# Swapping side chains on a minibinder for a PKD domain protein

The target is a PKD domain-containing protein from Micrococcaceae.

Target sequence: MNAGAVVAQPSPNTLRGAETNFYADASEQQFDVTMLGQKVHVVATPVQYTWNYGDGTVFGPQPSMGGPLPQDRWGEETRTSHVYADTGDFQVVLTTSFRGTYSVNNGPPLPIPSQGQFSAPPQTISVWRSITRNYADDCNQNPQGQGCPGVPSRR

Starting minibinder: MSEKEKLIKEVLEKLKDFSEEDRKEIKEFLEKVFEGPPAEEIKKFFKSLKKDNPPGNSKEFLVTLIMKIEMFFPNLKYNFSQN

Structure prediction before any mutation:
């Protein structure tokens, strides 16, 4: 995708309460089109980003597409990171706003007066909880309790 | 009239400052662009175009349309210069 694909760190699974880093790699796009006998050159420049994290949180429009973290820094807050408060599967959608210029037959560039918006395909992030036992004896007394070995922990 | 044909007609109404010959060429271009994508993607394209509130001036509307098409359908080959 020329308009920027969403990447999550970690992916496709993350923990509730942890910072999940989201970024994209949007770039300037250039197009050459012949229309009505004219050579039209279009330049589309990404200028704003809106992150819908799928849990009701929307961040933007704003200028950052984010960037990758090295793995030993995963969990750190970034400008475009997000903390999920609940477990579940969430659809993350990035909308990128582009500003355009056009030129006709190698003439001077002119602004395209409307910004174009493009939404990347939704990406699913799966949010899990960390299972921490506060009482070791609870699994001995109730082996079917949430958080015990072999018991699903999705809540 | 198909939903695709209805949507193309709505676009051509915004291009009234062009001659009928130019609008026919633009119509054929749009028909070529929309031959490949599924109807669902064509609907998403037009919803996005409307949301961008494109200009009412026909020339500026056309260049906005070109930019949106190129970005939504980057792998389409729709520009046949046979002349």
């Amino acid at each position: 995708m020329n308009a920027g694909a969403v990447v999550a760190q970690p992916s496709p699974n993350t923990l509730r309460g942890a910072e999940t880093n989201f970024y994209a790699d949007a770039s300037e796009q250039q197009f050459d089109v012949t229309m009505l006998g004219q050579k039209v050159h279009v330049v589309a420049t990404p200028v704003q980003y809106t992150w819908n994290y799928g849990d009701g949180t929307v961040f933007g429009p704003q200028p950052s597409m984010g960037g990758p973290l090295p793995q030993d820094r995963w969990g750190e807050e970034t400008r475009t990171s997000h903390v999920y408060a609940d477990t579940g599967d969430f659809q993350v959608v990035l909308t990128t706003s582009f500003r355009g210029t056009y030129s006709v037959n190698n003439g001077p560039p002119l602004p395209i007066p409307s910004q174009g918006q493009f939404s990347a395909p939704p990406q699913t992030i799966s949010v899990w909880r960390s299972i921490t036992r506060n009482y070791a004896d609870d699994c001995n007394q109730n082996p079917q309790g949430q958080g015990c070995p072999g018991v699903p922990s999705r809540r | 009239m198909s939903e695709k044909e209805k949507l193309i007609k709505e676009v051509l109404e915004k291009l009234k400052d062009f001659s009928e010959e130019d609008r026919k060429e633009i119509k054929e271009f749009l028909e070529k662009v929309f031959e490949g994508p599924p109807a669902e993607e064509i609907k998403k394209f037009f919803k996005s175009l409307k949301k961008d509130n494109p200009p009412g001036n026909s020339k500026e509307f056309l260049v906005t349309l070109i930019m949106k098409i190129e970005m939504f359908f980057p792998n389409l080959k729709y520009n046949f210069s046979q002349n």

Every structure and outcome here is a computer prediction, not a lab measurement.

## Helix 4 and the loop before it

Q: Do V63F, M67Y and E70V, all in helix 4, weaken predicted binding?

A: Yes, they weaken it, so the starting sequence remains the best design so far. F63 trades target I112 for V40 and V104. Y67 hydrogen-bonds to the target backbone at F98 and G116 but leaves A44, while V70 keeps target F31 and loses V33. Binder D52 also loses its bonds to target S114 and Q117. The new contacts evidently don't add up to a better fit.

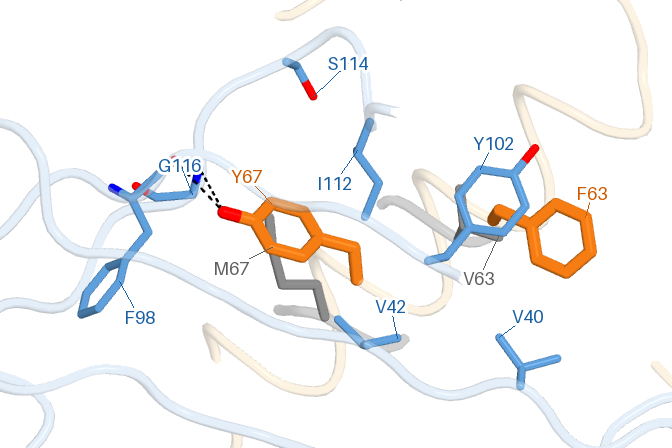
M67Y and V63F near target V42, F98 and Y102, with old side chains gray, new ones orange and target residues blue. Here and below, any dashes link polar atoms that lie close in one sampled model; the description keeps to bonds found in a majority of the models.

Q: Is the P54S, Q82N mutant predicted to bind more strongly or weakly than the best design so far?

A: Far more weakly, with no reliable placement on the target. Both are loop positions: P54 only grazes target S114, and Q82 has no steady partner. Contacts don't explain this, though losing a rigid proline might loosen the loop.

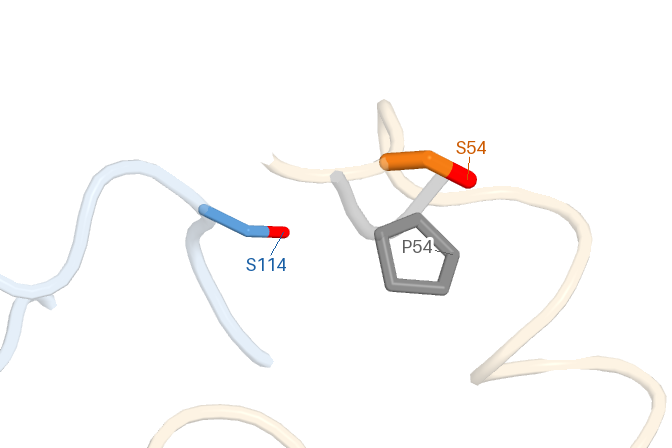
P54S beside target S114.

Q: In the model, do L62H and V63P tighten or loosen the complex?

A: They loosen it greatly, leaving no trustworthy pose. In helix 4, L62 brushes target M35 and L36, while V63 rests against target Y102 and I112. Proline lacks the backbone NH that a helix uses for hydrogen bonding, so it may distort this contact surface.

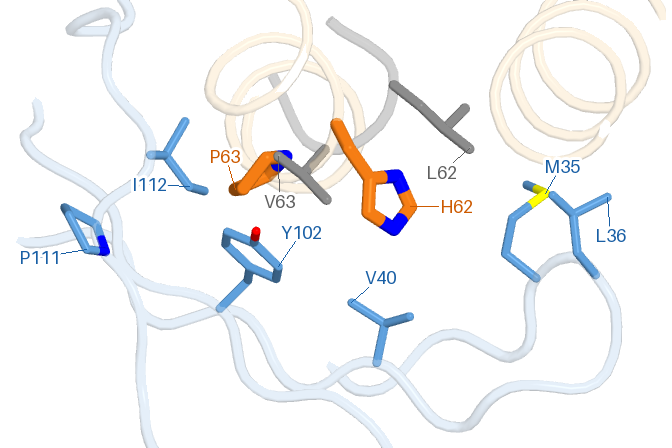
L62H and V63P, overlaid on the earlier pose, near target M35, L36, Y102 and I112.

## Helix 2 and the neighboring contacts

Q: With D22F, E60L and M67Q, how does predicted binding compare with the best design so far?

A: It is much worse, and the model cannot settle on a complex. D22 in helix 2 normally meets target L36. In helix 4, E60 meets target P113, and M67 lies against V42, A44 and I112. Glutamine's polar amide may suit that greasy patch poorly.

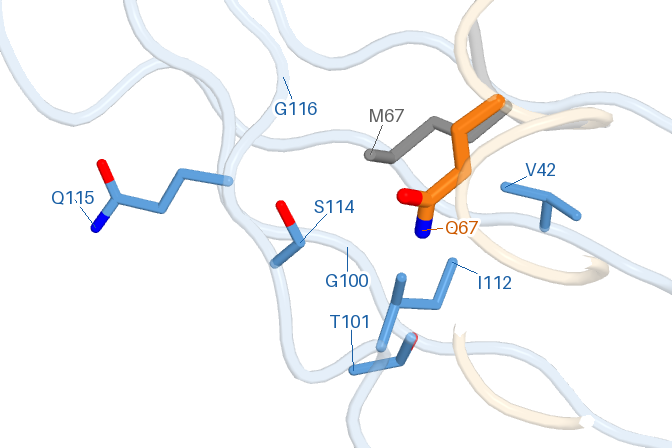
M67Q, overlaid on the earlier pose, near target V42, G100 and I112.

Q: How do I26L and E60Q alter predicted recognition of the target?

A: Recognition worsens sharply, and the binder's position becomes uncertain. I26 in helix 2 touches target L36, and E60 touches target P113. One swap shifts a side-chain branch and the other removes a charge, but the contacts don't reveal why such mild changes cost so much.

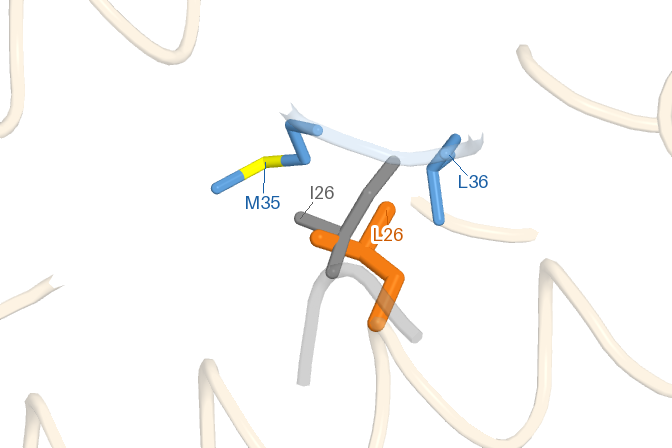
I26L beside target M35 and L36.

Q: Is the E25D, M67K mutant a gain or a loss for predicted binding?

A: Seemingly a large loss, with no dependable pose. E25 in helix 2 hydrogen-bonds to the backbone of target L36, and the shorter aspartate may fall short. Lysine at binder position 67 would also put a charge among the target's hydrophobic side chains. Either could be responsible.

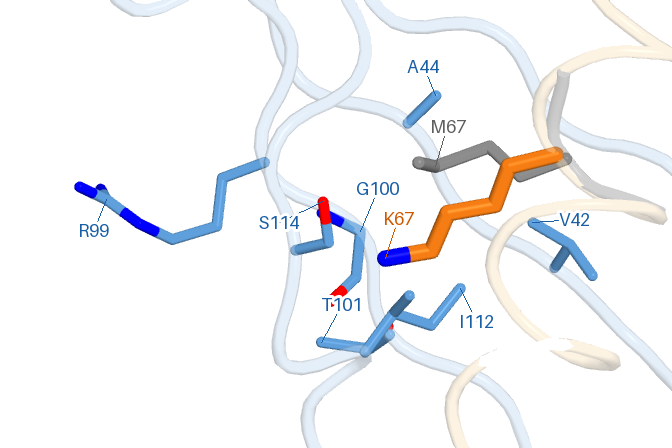
M67K, overlaid on the earlier pose, near target V42, A44 and I112.

Q: Do D22I and P55W make this a weaker binder in the model?

A: Yes, far weaker, and no convincing complex forms. D22 sits against target L36, and the binder's loop residue P55 against target P113. Greasier side chains look like reasonable partners for both, but tryptophan's bulk or the loss of proline's stiffness may disturb the loop.

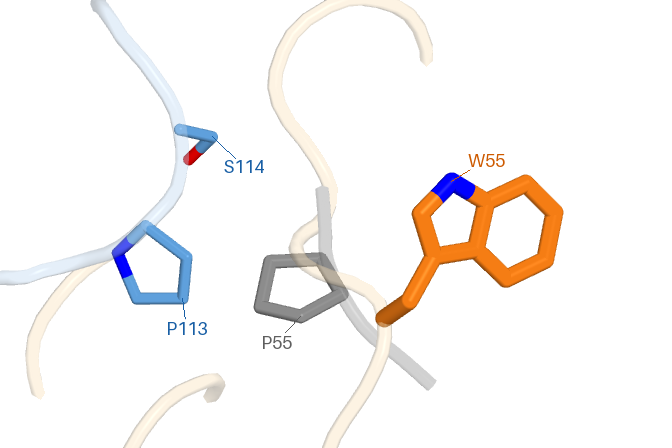
P55W beside target P113 and S114.

Q: Is the E25D, L62K mutant a stronger or weaker predicted binder than the best design so far?

A: Much weaker, with its placement unresolved. The binder's link to the target L36 backbone is again shortened, and a charge replaces the leucine bordering target M35 and L36. Both mutants carrying E25D fare badly, although neither tests it alone.

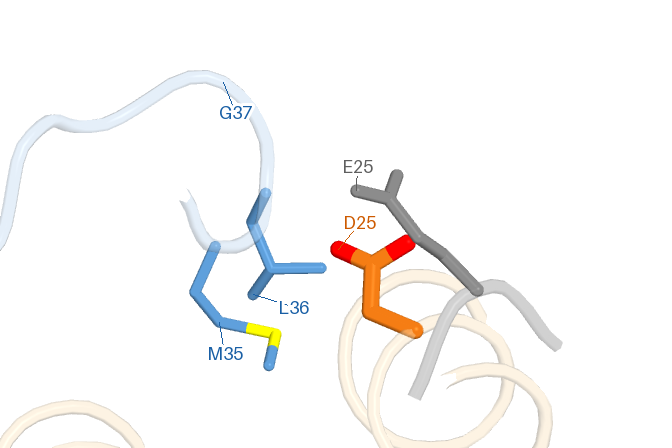
E25D, overlaid on the earlier pose, beside target M35, L36 and G37.

Q: Do E25A, F29M and Y78Q tighten or loosen the modelled complex?

A: They loosen it severely, and no reliable pose emerges. Alanine cannot make E25's side-chain hydrogen bond. F29, also in helix 2, leans on target M35, and Y78 in helix 5 skims target V33. Removing both rings may cost hydrophobic packing against this strand or within the binder.

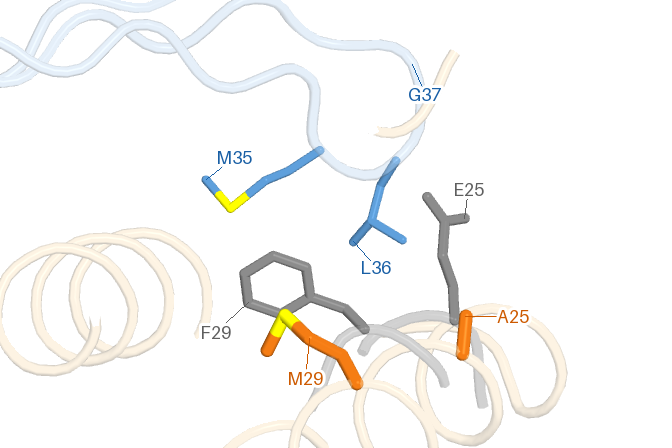
E25A and F29M near target M35, L36 and G37.

Q: After F18W, L62M and N79S, how does the modelled binding compare with the best design so far?

A: It is far worse, with no credible docking position. The binder's loop residue F18 contacts target L36, L62 lightly touches the same spot, and N79 in helix 5 has no lasting target contact. Tryptophan may crowd the space around target L36, though that is a guess.

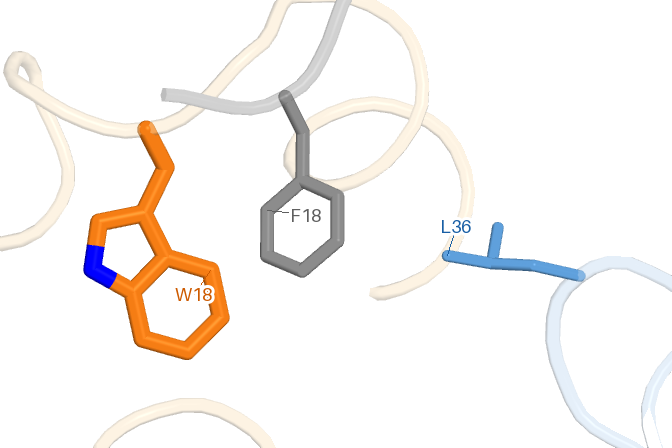
F18W, overlaid on the earlier pose, beside target L36.

Q: What do I26R and I66S do to recognition in the model?

A: Recognition deteriorates badly, leaving the pose undetermined. I26 covers target L36, while I66 in helix 4 covers target V33 and M35. A charged arginine and a small, polar serine probably make poor replacements against these nonpolar side chains.

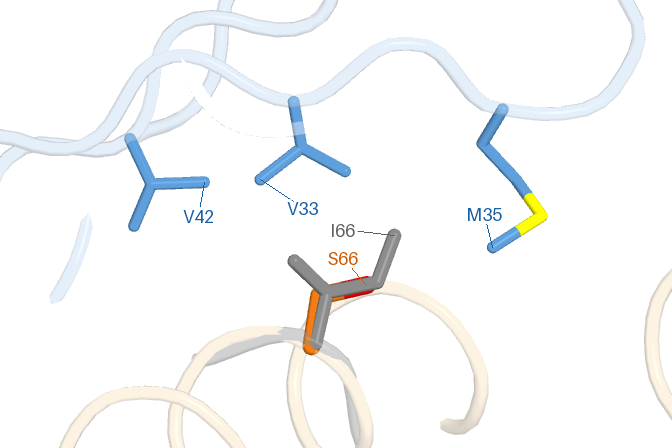
I66S, overlaid on the earlier pose, near target V33, M35 and V42.

## Facing the target's 112–115 loop and nearby strands

Q: Do N53Y and P54Y amount to a predicted gain or loss?

A: Apparently a large loss. Both loop residues originally graze target S114. Y53 still does, while Y54 presses against it, and binder T64 picks up target I112. Meanwhile, binder D52 loses its contacts with target S114, G116 and Q117. The rings may reshape the loop, and a small serine offers them little hydrophobic surface in return.

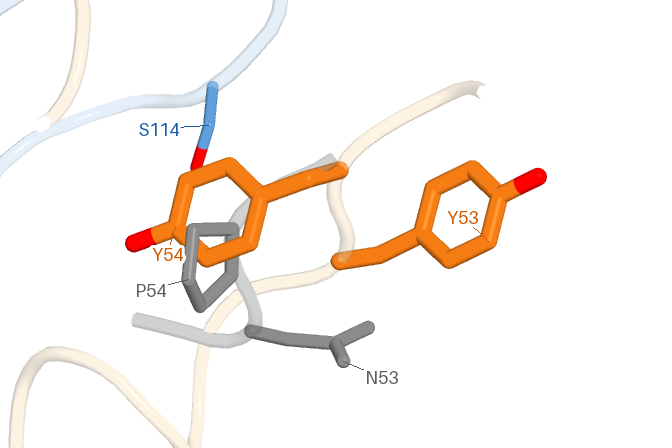
N53Y and P54Y beside target S114.

Q: Do E60D and F72Y weaken the predicted binding?

A: No, it is about unchanged, and the starting sequence stays the best design so far. In helix 4, D60 still touches target P113 and Y72 still touches target F118. Preserving the negative charge and the aromatic ring may be why the pair is tolerated.

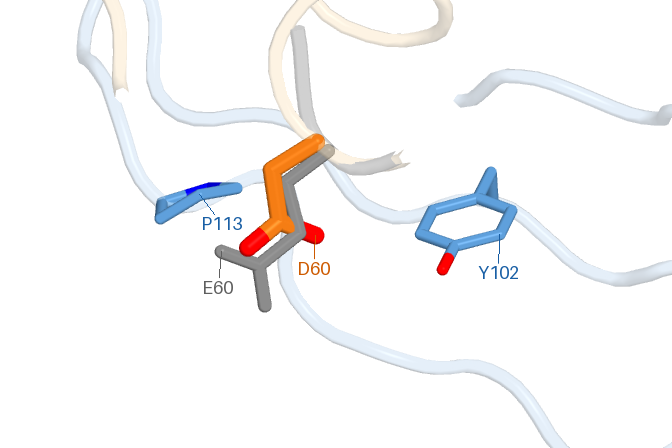
E60D near target Y102 and P113.

Q: Is the V63I, E70F mutant expected to bind more strongly or weakly than the best design so far?

A: Far more strongly, and both swaps are carried forward. I63 keeps target Y102 and I112 while adding a carbon to that hydrophobic contact. F70 leaves target V33 but stays against F31, plausibly a better partner for a ring than for a charged glutamate. Binder M67 and K68 gain contact with target Q115, and binder M71 with target Q29.

The swaps share the credit. Binder D52 loses its contacts here too, so that loss alone need not hurt.

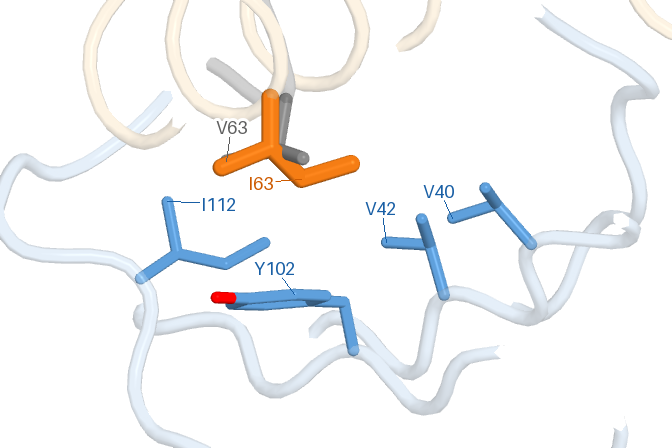
V63I near target V40, V42, Y102 and I112.

Q: In the model, do I26V, M67F and M71V tighten or loosen the complex?

A: Neither, and the V63I, E70F mutant remains the best design so far. F67 leaves target V42 but spreads over A44, F98, R99, G100 and G116. The smaller V71, also in helix 4, gains target Q117 but gives up Q29, F31 and A44. V26 only brushes target M35 and L36. Gains from the ring may be offset by the two smaller side chains.

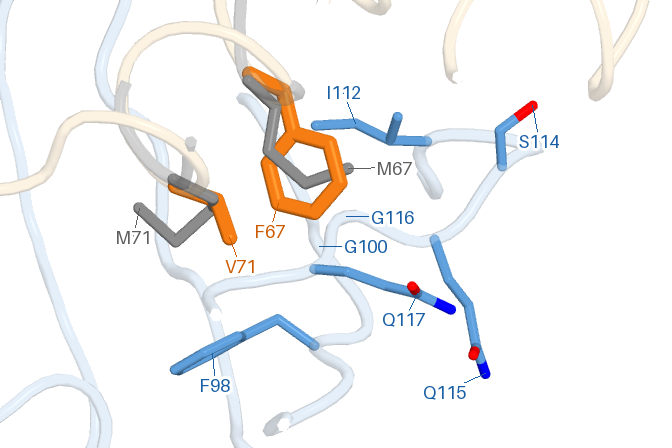
M67F and M71V near target F98, G100, I112 and G116.

Q: Following K59G, M71R and F72M, how does predicted binding compare with the best design so far?

A: It is much poorer, with no believable pose. In helix 4, K59 skims target Y102, and F72 skims target Q117 and F118. M71 is more engaged, lying against target residues including F31, A44 and F98. Arginine would bring a charge into that hydrophobic site, and glycine may destabilize the helix.

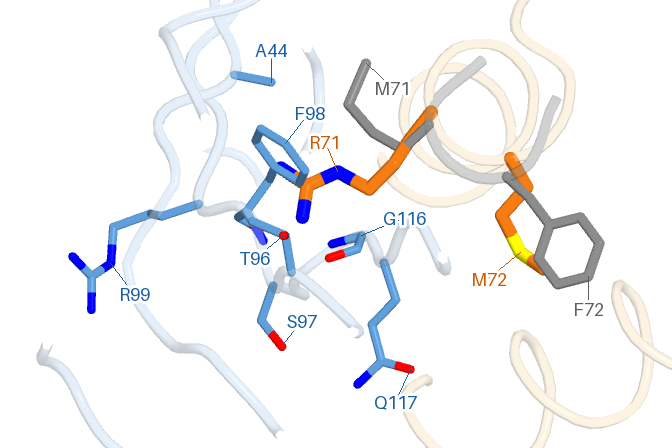
M71R and F72M, overlaid on the earlier pose, near target A44, F98 and Q117.

## From the target's L36 loop across to its strands

Q: How do E25L and I26K change the modelled recognition?

A: Recognition gets far worse, and the binder cannot be placed with confidence. Leucine removes the group that hydrogen-bonds to the target L36 backbone, while lysine brings a charge up to its side chain. The pair seems to put polar and nonpolar chemistry in opposite places from those this loop favors.

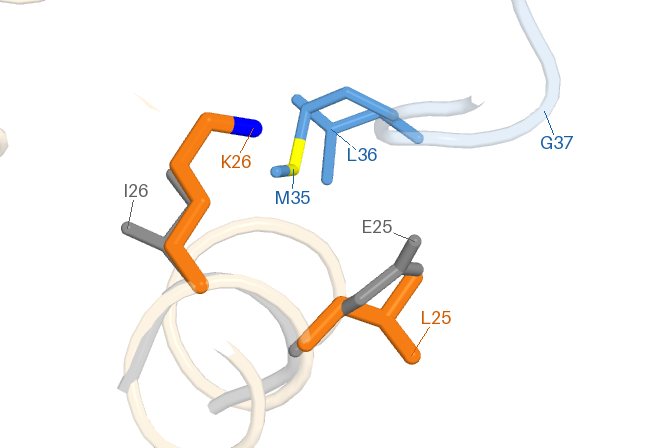
E25L and I26K, overlaid on the earlier pose, beside target M35, L36 and G37.

Q: Does the model see D22F with E60W as a gain or a loss?

A: Seemingly a heavy loss. The binder adopts a different pose, in which F22 meets target M35 instead of L36. W60 hydrogen-bonds to the target backbone at P113 and S114 and covers A44, F98 and G116, which binder M71 occupied before. Tryptophan may be competing for that site, displacing a better overall arrangement.

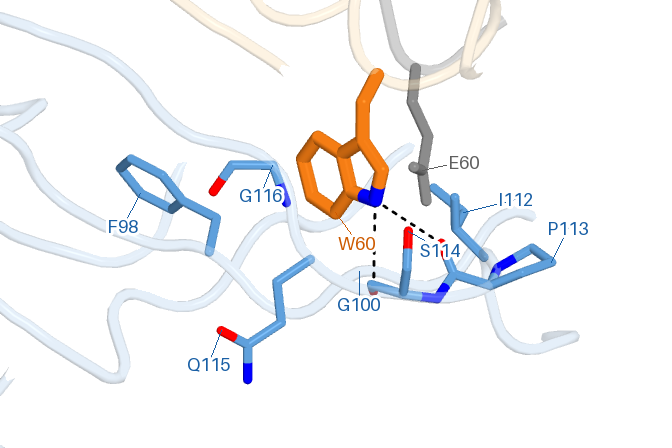
E60W near target F98, G100, P113 and G116, with the earlier binder overlaid on the new pose.

Q: Do T64I, M67F and K77R make this a weaker predicted binder?

A: No, a stronger one, and all three swaps are kept. In helix 4, I64 rests against target P113 and S114, which threonine only grazed. F67 retains target V42, I112 and Q115 and adds A44, F98, G100 and G116, where the glycines plausibly leave room for a flat ring. R77 in helix 5 keeps lysine's hydrogen bond to target Q29 and its contact with F31.

Binder D52 bonds to target S114 again, while binder P55 and M71 lose target P113 and F31, respectively. Unlike the earlier M67F mutant, this one keeps I26 and M71, but no single swap can claim the gain.

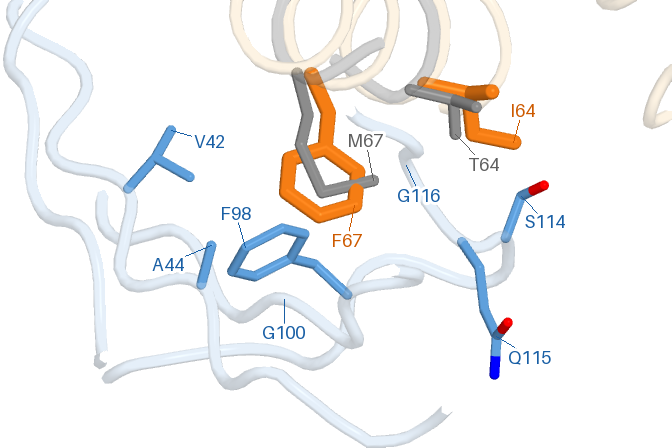
M67F and T64I near target V42, A44, F98, G100 and S114.

## The whole interface

The best design overall carries V63I, T64I, M67F, E70F and K77R. It is predicted to bind far better than the start, with a confidently modelled interface.

Final sequence: MSEKEKLIKEVLEKLKDFSEEDRKEIKEFLEKVFEGPPAEEIKKFFKSLKKDNPPGNSKEFLIILIFKIFMFFPNLRYNFSQN

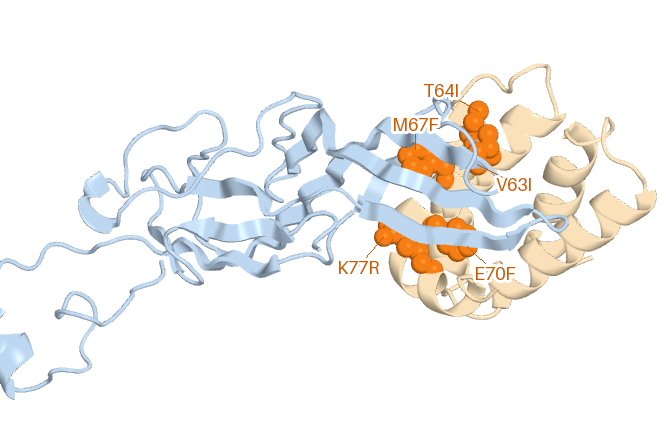
The final complex, with the target pale blue, the binder pale orange and the changed side chains as orange spheres.

The predictions favor a hydrophobic face on binder helix 4. That means isoleucine at 63 against target Y102 and I112, at 64 against target P113, and at 66 against target M35. Phenylalanine at 67 covers the target patch around V42, F98 and G100, with M71 beside it, and phenylalanine at 70 meets target F31 and V33.

Around target L36 and M35, they favor keeping the binder's F18, D22, E25, I26 and F29, with glutamate at 25 reaching the target backbone. Polar contacts complete the interface: binder D52 and K68 bond to target S114, and binder R77 to target Q29.

Since the swaps all come in groups, the warnings are inferences. The predictions disfavor charged or strongly polar side chains at binder positions 26, 66, 67 and 71, proline at 63, replacing the loop prolines at 54 and 55, and losing the acid at 22, 25 or 60. Bulk alone is no guide: the favored rings face the target's hydrophobic strands, while mutants adding them at 22, 53–55 or 60 fare poorly in the model.